The starting design is an 89-residue minibinder, modelled against a contact-dependent growth inhibition system immunity protein from Methylobacterium.

Starting binder: GLVFLEEYLSEEEFKEFLKKLLEKLEERAEKYGVDYSEVEEFRENVANGNGLRIYEYDDGIITVHYDGIENEKFREDIRKAIKEVFRER

Target: MNADWREFCGWFHQDADILGDSWDKIVAFVVSYRSRENALKIRDFLDDLLAKDLSDQELMDIWLESPADVYLRDKEAYRNFYTMIRDTADRHVQGLLPRSPLPKDV

Modelled complex:
Amino acid sequence: MNADWREFCGWFHQDADILGDSWDKIVAFVVSYRSRENALKIRDFLDDLLAKDLSDQELMDIWLESPADVYLRDKEAYRNFYTMIRDTADRHVQGLLPRSPLPKDV
Amino acid sequence: GLVFLEEYLSEEEFKEFLKKLLEKLEERAEKYGVDYSEVEEFRENVANGNGLRIYEYDDGIITVHYDGIENEKFREDIRKAIKEVFRER
Repeated sequence: MNADWREFCGWFHQDADILGDSWDKIVAFVVSYRSRENALKIRDFLDDLLAKDLSDQELMDIWLESPADVYLRDKEAYRNFYTMIRDTADRHVQGLLPRSPLPKDV
Repeated sequence: GLVFLEEYLSEEEFKEFLKKLLEKLEERAEKYGVDYSEVEEFRENVANGNGLRIYEYDDGIITVHYDGIENEKFREDIRKAIKEVFRER
């Protein structure tokens, strides 16, 4: 497994929802917290992955093989989820993500 | 604040997920040395409405919580079983 992808997926544990109030915002937080160089690697990984004409099952299997502990309801949703992550990473590469403060830990 | 919305699975979907999860835990007890007594305790707790909660968020992401289990090896076995259930759907 790609090391940058594996590390990215490790942010998505059972309590990852402390990072935002919707999953698109949680993804934006994780992406923007990390360097733009890291975001470039994530974008490129997902561009390559999405270009492979993989099935919904194969896309789900990639997530299930990662350290992530959250799941999508339907395997048909993984393609859009990867696309959202890819687009978020691309915005970060371009300097377009607002910086998110760390959640207040109280 | 950790949950956007409560469980969205229909009663039938929850029962089907639980059935498959318990089958995977039993298979793992046979193959990988998962402690059968832990599996049976988990089964009894869930049958009484304890120890398993499934949250679905607005955007279709699901988290599975199996609170009250302190045995780290068994927690990892549950985690792996959950992934197998999702993989085979």

The binder's second strand pairs with the target backbone at Y71 and R73, and binder I61 rests against target W23, V70, L72 and F81. The binder's third helix covers target L64 and Y71. Nothing here is measured: all structures and outcomes are computational predictions. Each step alters the template, the best binder so far.

## Step 1: F4 and K83

F4->K/K83->L comes out far behind in the prediction, with no reliable placement on the target. In the template, loop residue F4 lies against target D17, D21, S22 and W23, while K83 in the third helix hydrogen-bonds to the target backbone at L64, S66 and A68. Leucine's side chain cannot donate those bonds, and lysine lacks the ring, so either loss could matter.

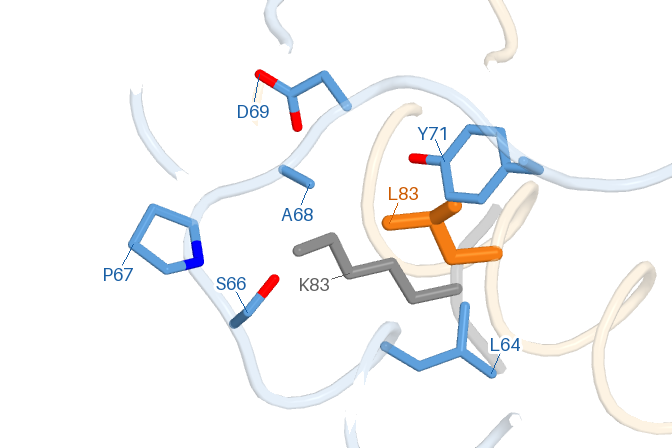
K83->L laid onto the earlier pose near target L64, S66, A68 and Y71, with the old side chain gray, the new orange and target residues blue. These views use one predicted model apiece and draw its polar contacts as dashes; the text counts only contacts that most of the models share.

## Step 2: H65 and I82

The prediction puts H65->T/I82->E far behind and finds no convincing pose. Strand residue H65 had touched target Q14, and helix residue I82 target Y71. Pressing a carboxylate against that ring is plausibly costly, though threonine may share the blame.

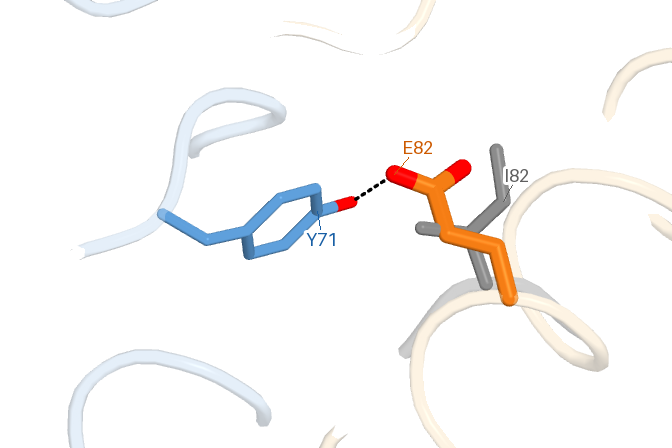
I82->E beside target Y71.

## Step 3: A47 and T63

A47->E/T63->R comes out ahead in the prediction and becomes the template. On the second strand, T63 touched only target V70. Arginine keeps that contact, hydrogen-bonds to the backbone of target Q14 and forms a salt bridge with target D17. A long, positive side chain appears to suit this acidic patch. Position 47, in the second helix, makes no steady contact before or after, but the substitutions are not tested separately.

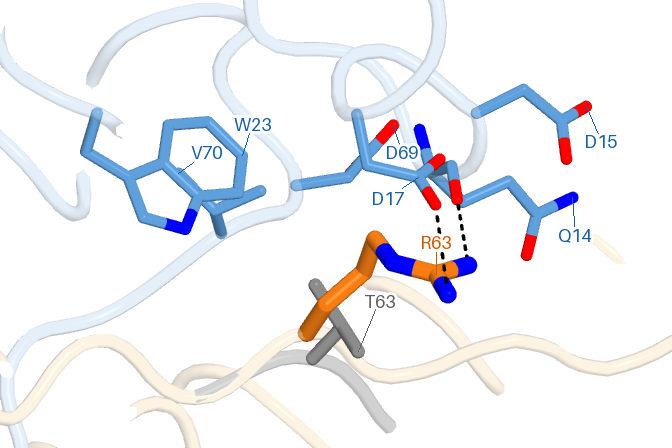
T63->R among target Q14, D17 and V70.

## Step 4: V64 and R79

V64->L/R79->N falls far behind in the prediction, leaving the pose uncertain. Strand residue V64 had rested on target Y71, while R79 reached from the third helix to target D69 and the backbone of P67. Leucine may crowd the strand, and short, neutral asparagine cannot replace the salt bridge to D69.

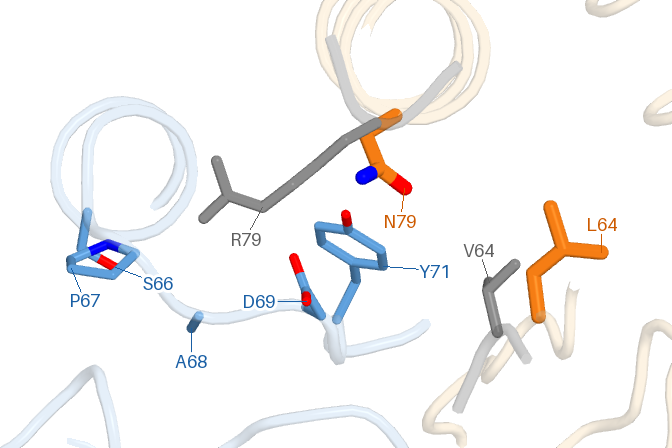
V64->L/R79->N near target P67, D69 and Y71.

## Step 5: R63 and V64

With R63->N/V64->E, the design lands far behind in the prediction and has no dependable pose. The pair removes the charge that met target D17 and puts an acid where valine met target Y71. Both changes probably sit badly on an already acidic surface.

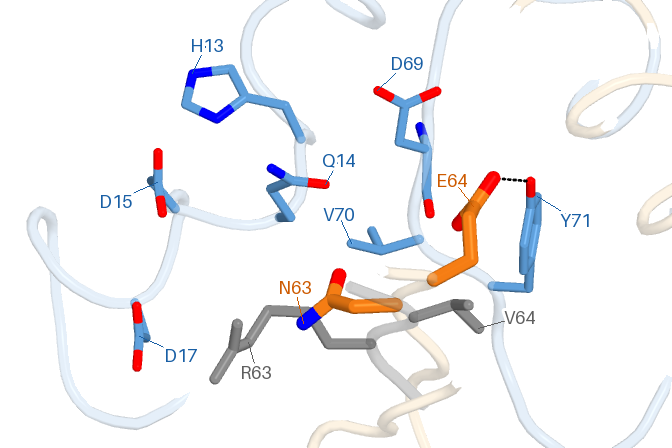
R63->N/V64->E near target Q14, D17, D69 and Y71.

## Step 6: I61 and I62

I61->L/I62->F finishes far behind in the prediction. Leucine keeps target W23 and V70 but loses L72, while phenylalanine preserves the backbone bond to target Y71. The binder shifts, and its E56 loses a salt bridge to target R73. Side-chain shape seems to matter on this strand even when hydrophobic character is kept.

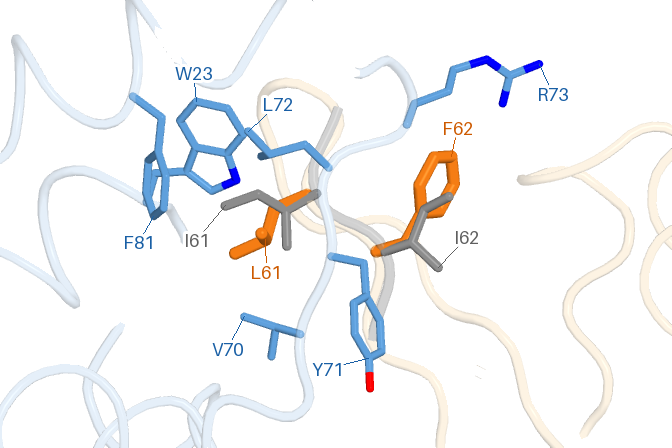
I61->L/I62->F against target W23, V70, L72 and R73.

## Step 7: E56 and V64

The prediction leaves E56->D/V64->Y far behind, without a trustworthy pose. Aspartate shortens the first strand's reach toward its salt-bridge partner, target R73. Tyrosine may be too bulky for valine's place against target Y71.

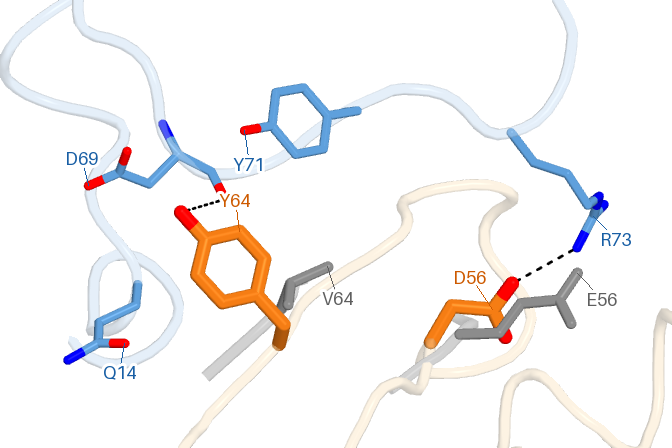
E56->D/V64->Y near target Y71 and R73.

## Step 8: E6 and Y66

E6->M/Y66->E comes out far behind in the prediction. Loop residue E6 had sat near the like charge of target D17; methionine instead meets target L72 and A77 in a shifted pose. Strand position 66 loses its backbone hydrogen bond to target Q14, and binder E56 and R79 also lose polar contacts. These losses apparently outweigh the new packing.

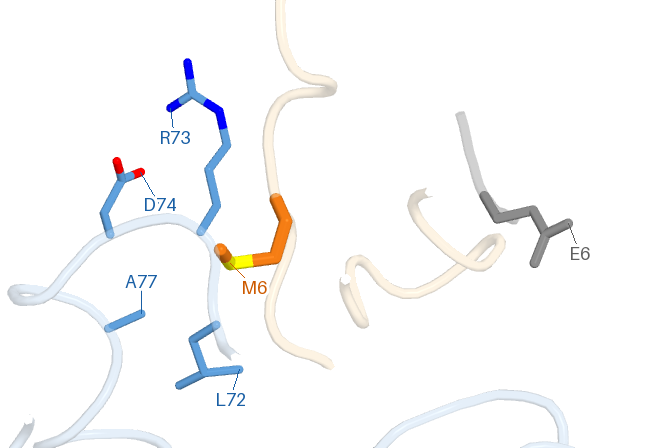
E6->M near target L72 and A77, with the old binder laid onto the new pose.

## Step 9: E6 and F86

E6->R/F86->L ends far behind in the prediction, with no settled placement. Arginine should relieve repulsion from target D17, which casts suspicion on leucine: in the third helix, it may cover target Y71 less well than the ring of F86.

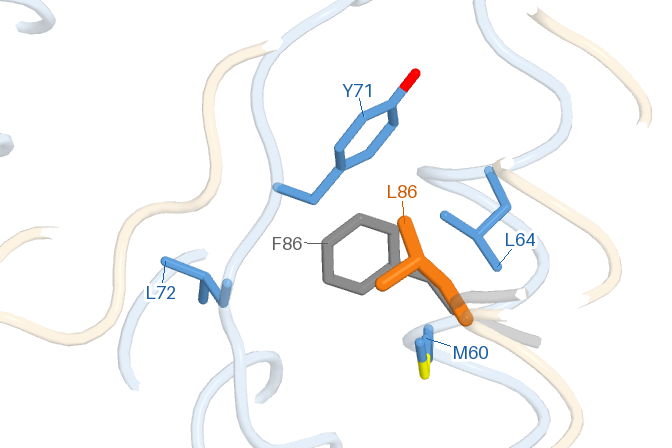
F86->L near target L64 and Y71.

## Step 10: E13 and F86

In the prediction, E13->M/F86->T drops far behind and cannot be placed with confidence. Methionine gives up the first helix's salt bridge to target R73, and small, polar threonine offers target Y71 little surface. Either could explain the result.

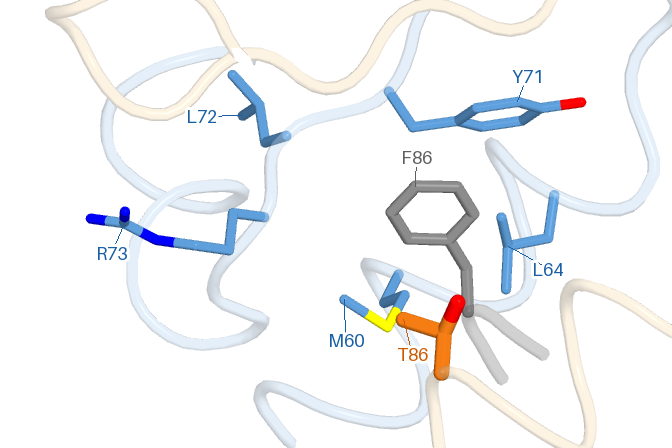
F86->T near target L64, Y71 and R73.

## Step 11: D59 and H65

D59->E/H65->F is far behind in the prediction. Loop position 59 loses its contact with target W23. Phenylalanine still touches target Q14 but cannot make histidine's hydrogen bond to target D15, suggesting that position 65 benefits from a polar group.

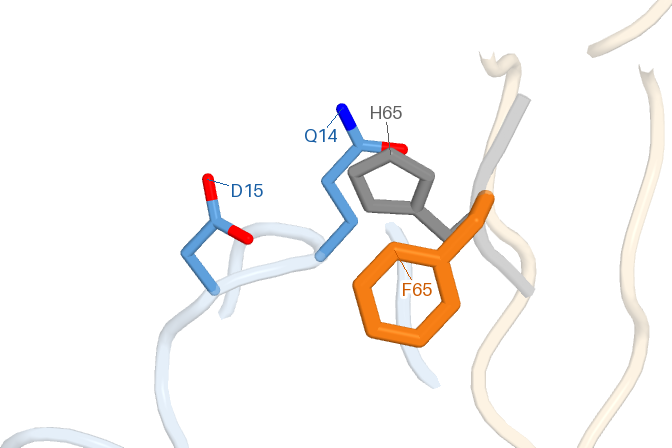
H65->F beside target Q14 and D15.

## Step 12: E56 and I61

The prediction puts E56->V/I61->F ahead, and both substitutions are carried forward. Phenylalanine keeps target W23 and L72 and, in this model, trades V70 for F81, while binder V64 gains a backbone bond to target D69. The larger ring plausibly fills the hydrophobic patch better, although its effect is not isolated. Valine at 56 only grazes target R73, so the old salt bridge appears dispensable here.

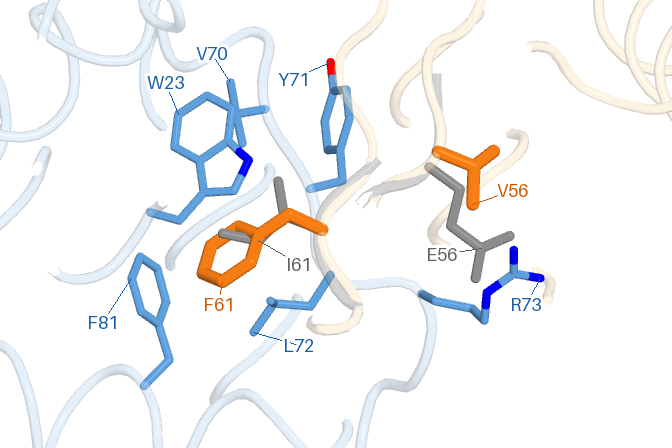
E56->V/I61->F near target W23, L72, R73 and F81.

## Step 13: F61 and R79

F61->V/R79->L falls far behind in the prediction, and no reliable pose emerges. Valine is probably too short to span target W23, L72 and F81, and leucine cannot reproduce arginine's hydrogen bond to the backbone of target P67.

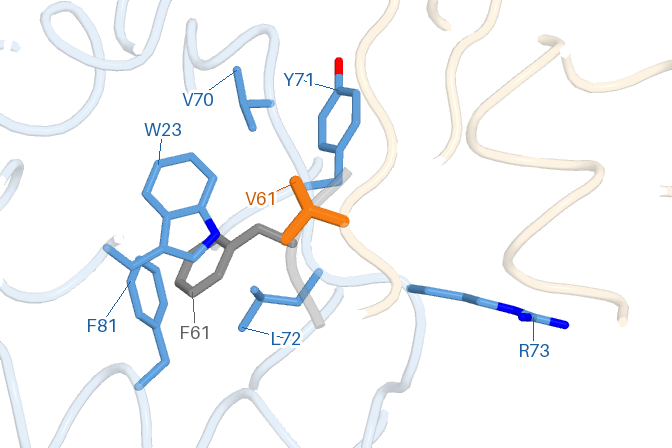
F61->V facing target W23, L72 and F81.

## Step 14: R63 and F86

R63->I/F86->M comes out behind in the prediction. Isoleucine touches the same target residues as arginine but loses the hydrogen bond to Q14 and the salt bridge to D17. Methionine still meets target Y71. The missing polar bonds are a likely cause, though binder F4 also loses contacts.

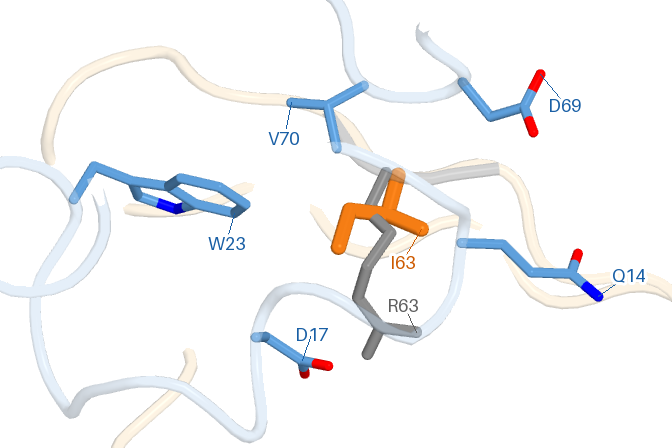
R63->I among target Q14, D17, W23 and V70.

## Step 15: I62 and H65

The prediction places I62->H/H65->R far behind. Histidine at 62 retains the backbone bond to target Y71 and the contact with R73. Arginine leaves target Q14 and turns the hydrogen bond with D15 into a salt bridge. These contacts do not explain so large a setback.

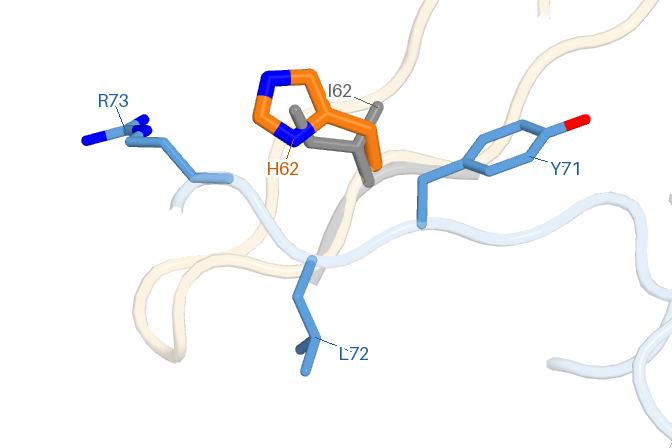
I62->H beside target Y71, L72 and R73.

## Step 16: H65 and Y66

H65->K/Y66->L moves ahead in the prediction and becomes the template. Lysine forms a salt bridge with target D15 while keeping histidine's contact with Q14, a combination that may suit this acidic loop. Leucine preserves the backbone hydrogen bond to target Q14, and binder R75 gains a bond to the same residue. The credit belongs to the pair.

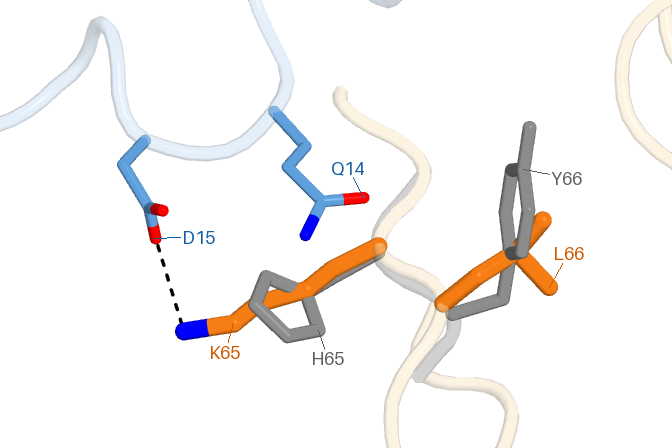
H65->K/Y66->L beside target Q14 and D15.

## Step 17: L2 and E6

L2->V/E6->A comes out about level in the prediction and is not kept. In the binder's opening loop, valine rests on target D21, which leucine only brushed, and alanine removes the like charge near target D17. Neither apparent benefit shows in the outcome.

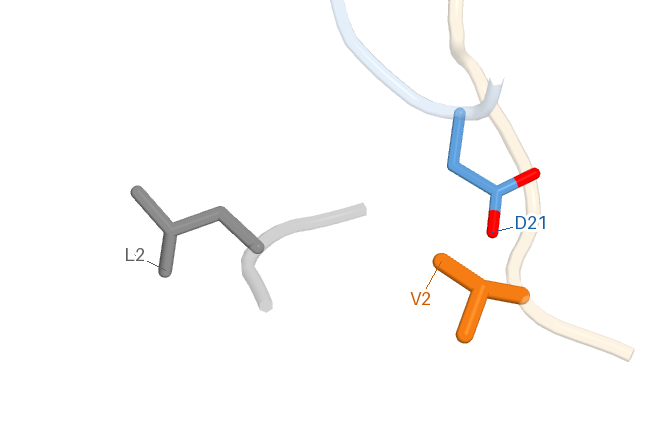
L2->V beside target D21, with the old binder laid onto the new pose.

## Step 18: Y32 and E38

Y32->K/E38->L roughly ties in the prediction, so the template stands. These positions, in the first and second helices, have no lasting contact with the target before or after, which fits the lack of change.

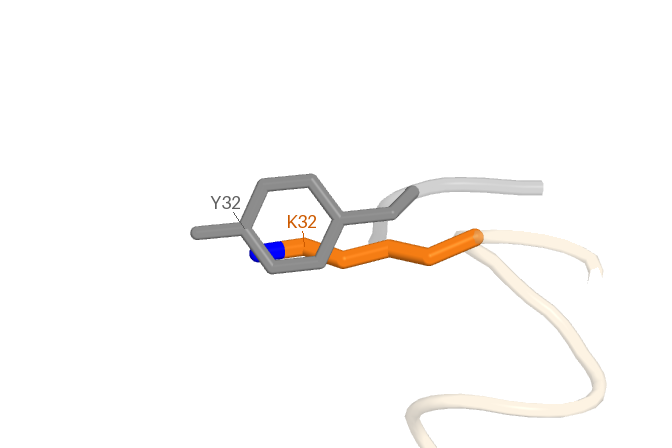
Y32->K, with no target residue close enough to be drawn.

## What the target favors

The best design comes from step 16 and is far ahead of the start in the prediction, with a confidently modelled interface. It carries A47->E/E56->V/I61->F/T63->R/H65->K/Y66->L.

Final binder: GLVFLEEYLSEEEFKEFLKKLLEKLEERAEKYGVDYSEVEEFRENVENGNGLRIYVYDDGFIRVKLDGIENEKFREDIRKAIKEVFRER

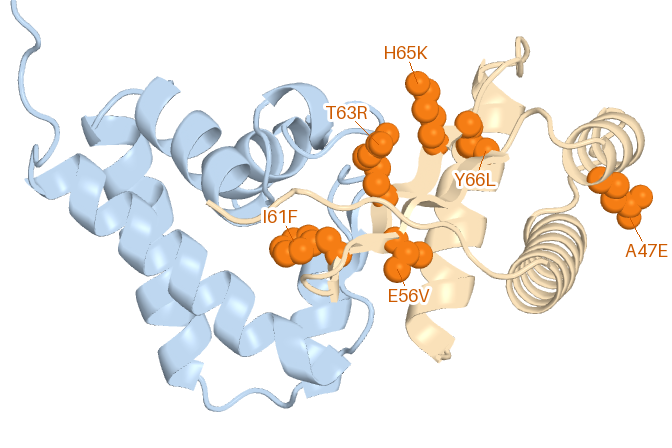
The final complex, with the target pale blue, the binder pale orange and side chains that differ from the start as orange spheres.

The predictions favor a binder strand paired with the target backbone from D69 to R73. Along it, they favor an aromatic ring at 61 for the patch around target W23 and F81, arginine at 63 for target Q14 and D17, and lysine at 65 for target D15. Between these, binder I62 and V64 appear best left as compact, beta-branched hydrophobics. On the third helix, the favored arrangement keeps I82 and F86 against target Y71, with R79 and K83 donating hydrogen bonds to the target backbone.

Because substitutions come in pairs, these preferences are inferences. The predictions disfavor designs that put acids against target Y71, enlarge binder position 64, shrink 61 or 86, or strip the positive charge from 63, 79 or 83.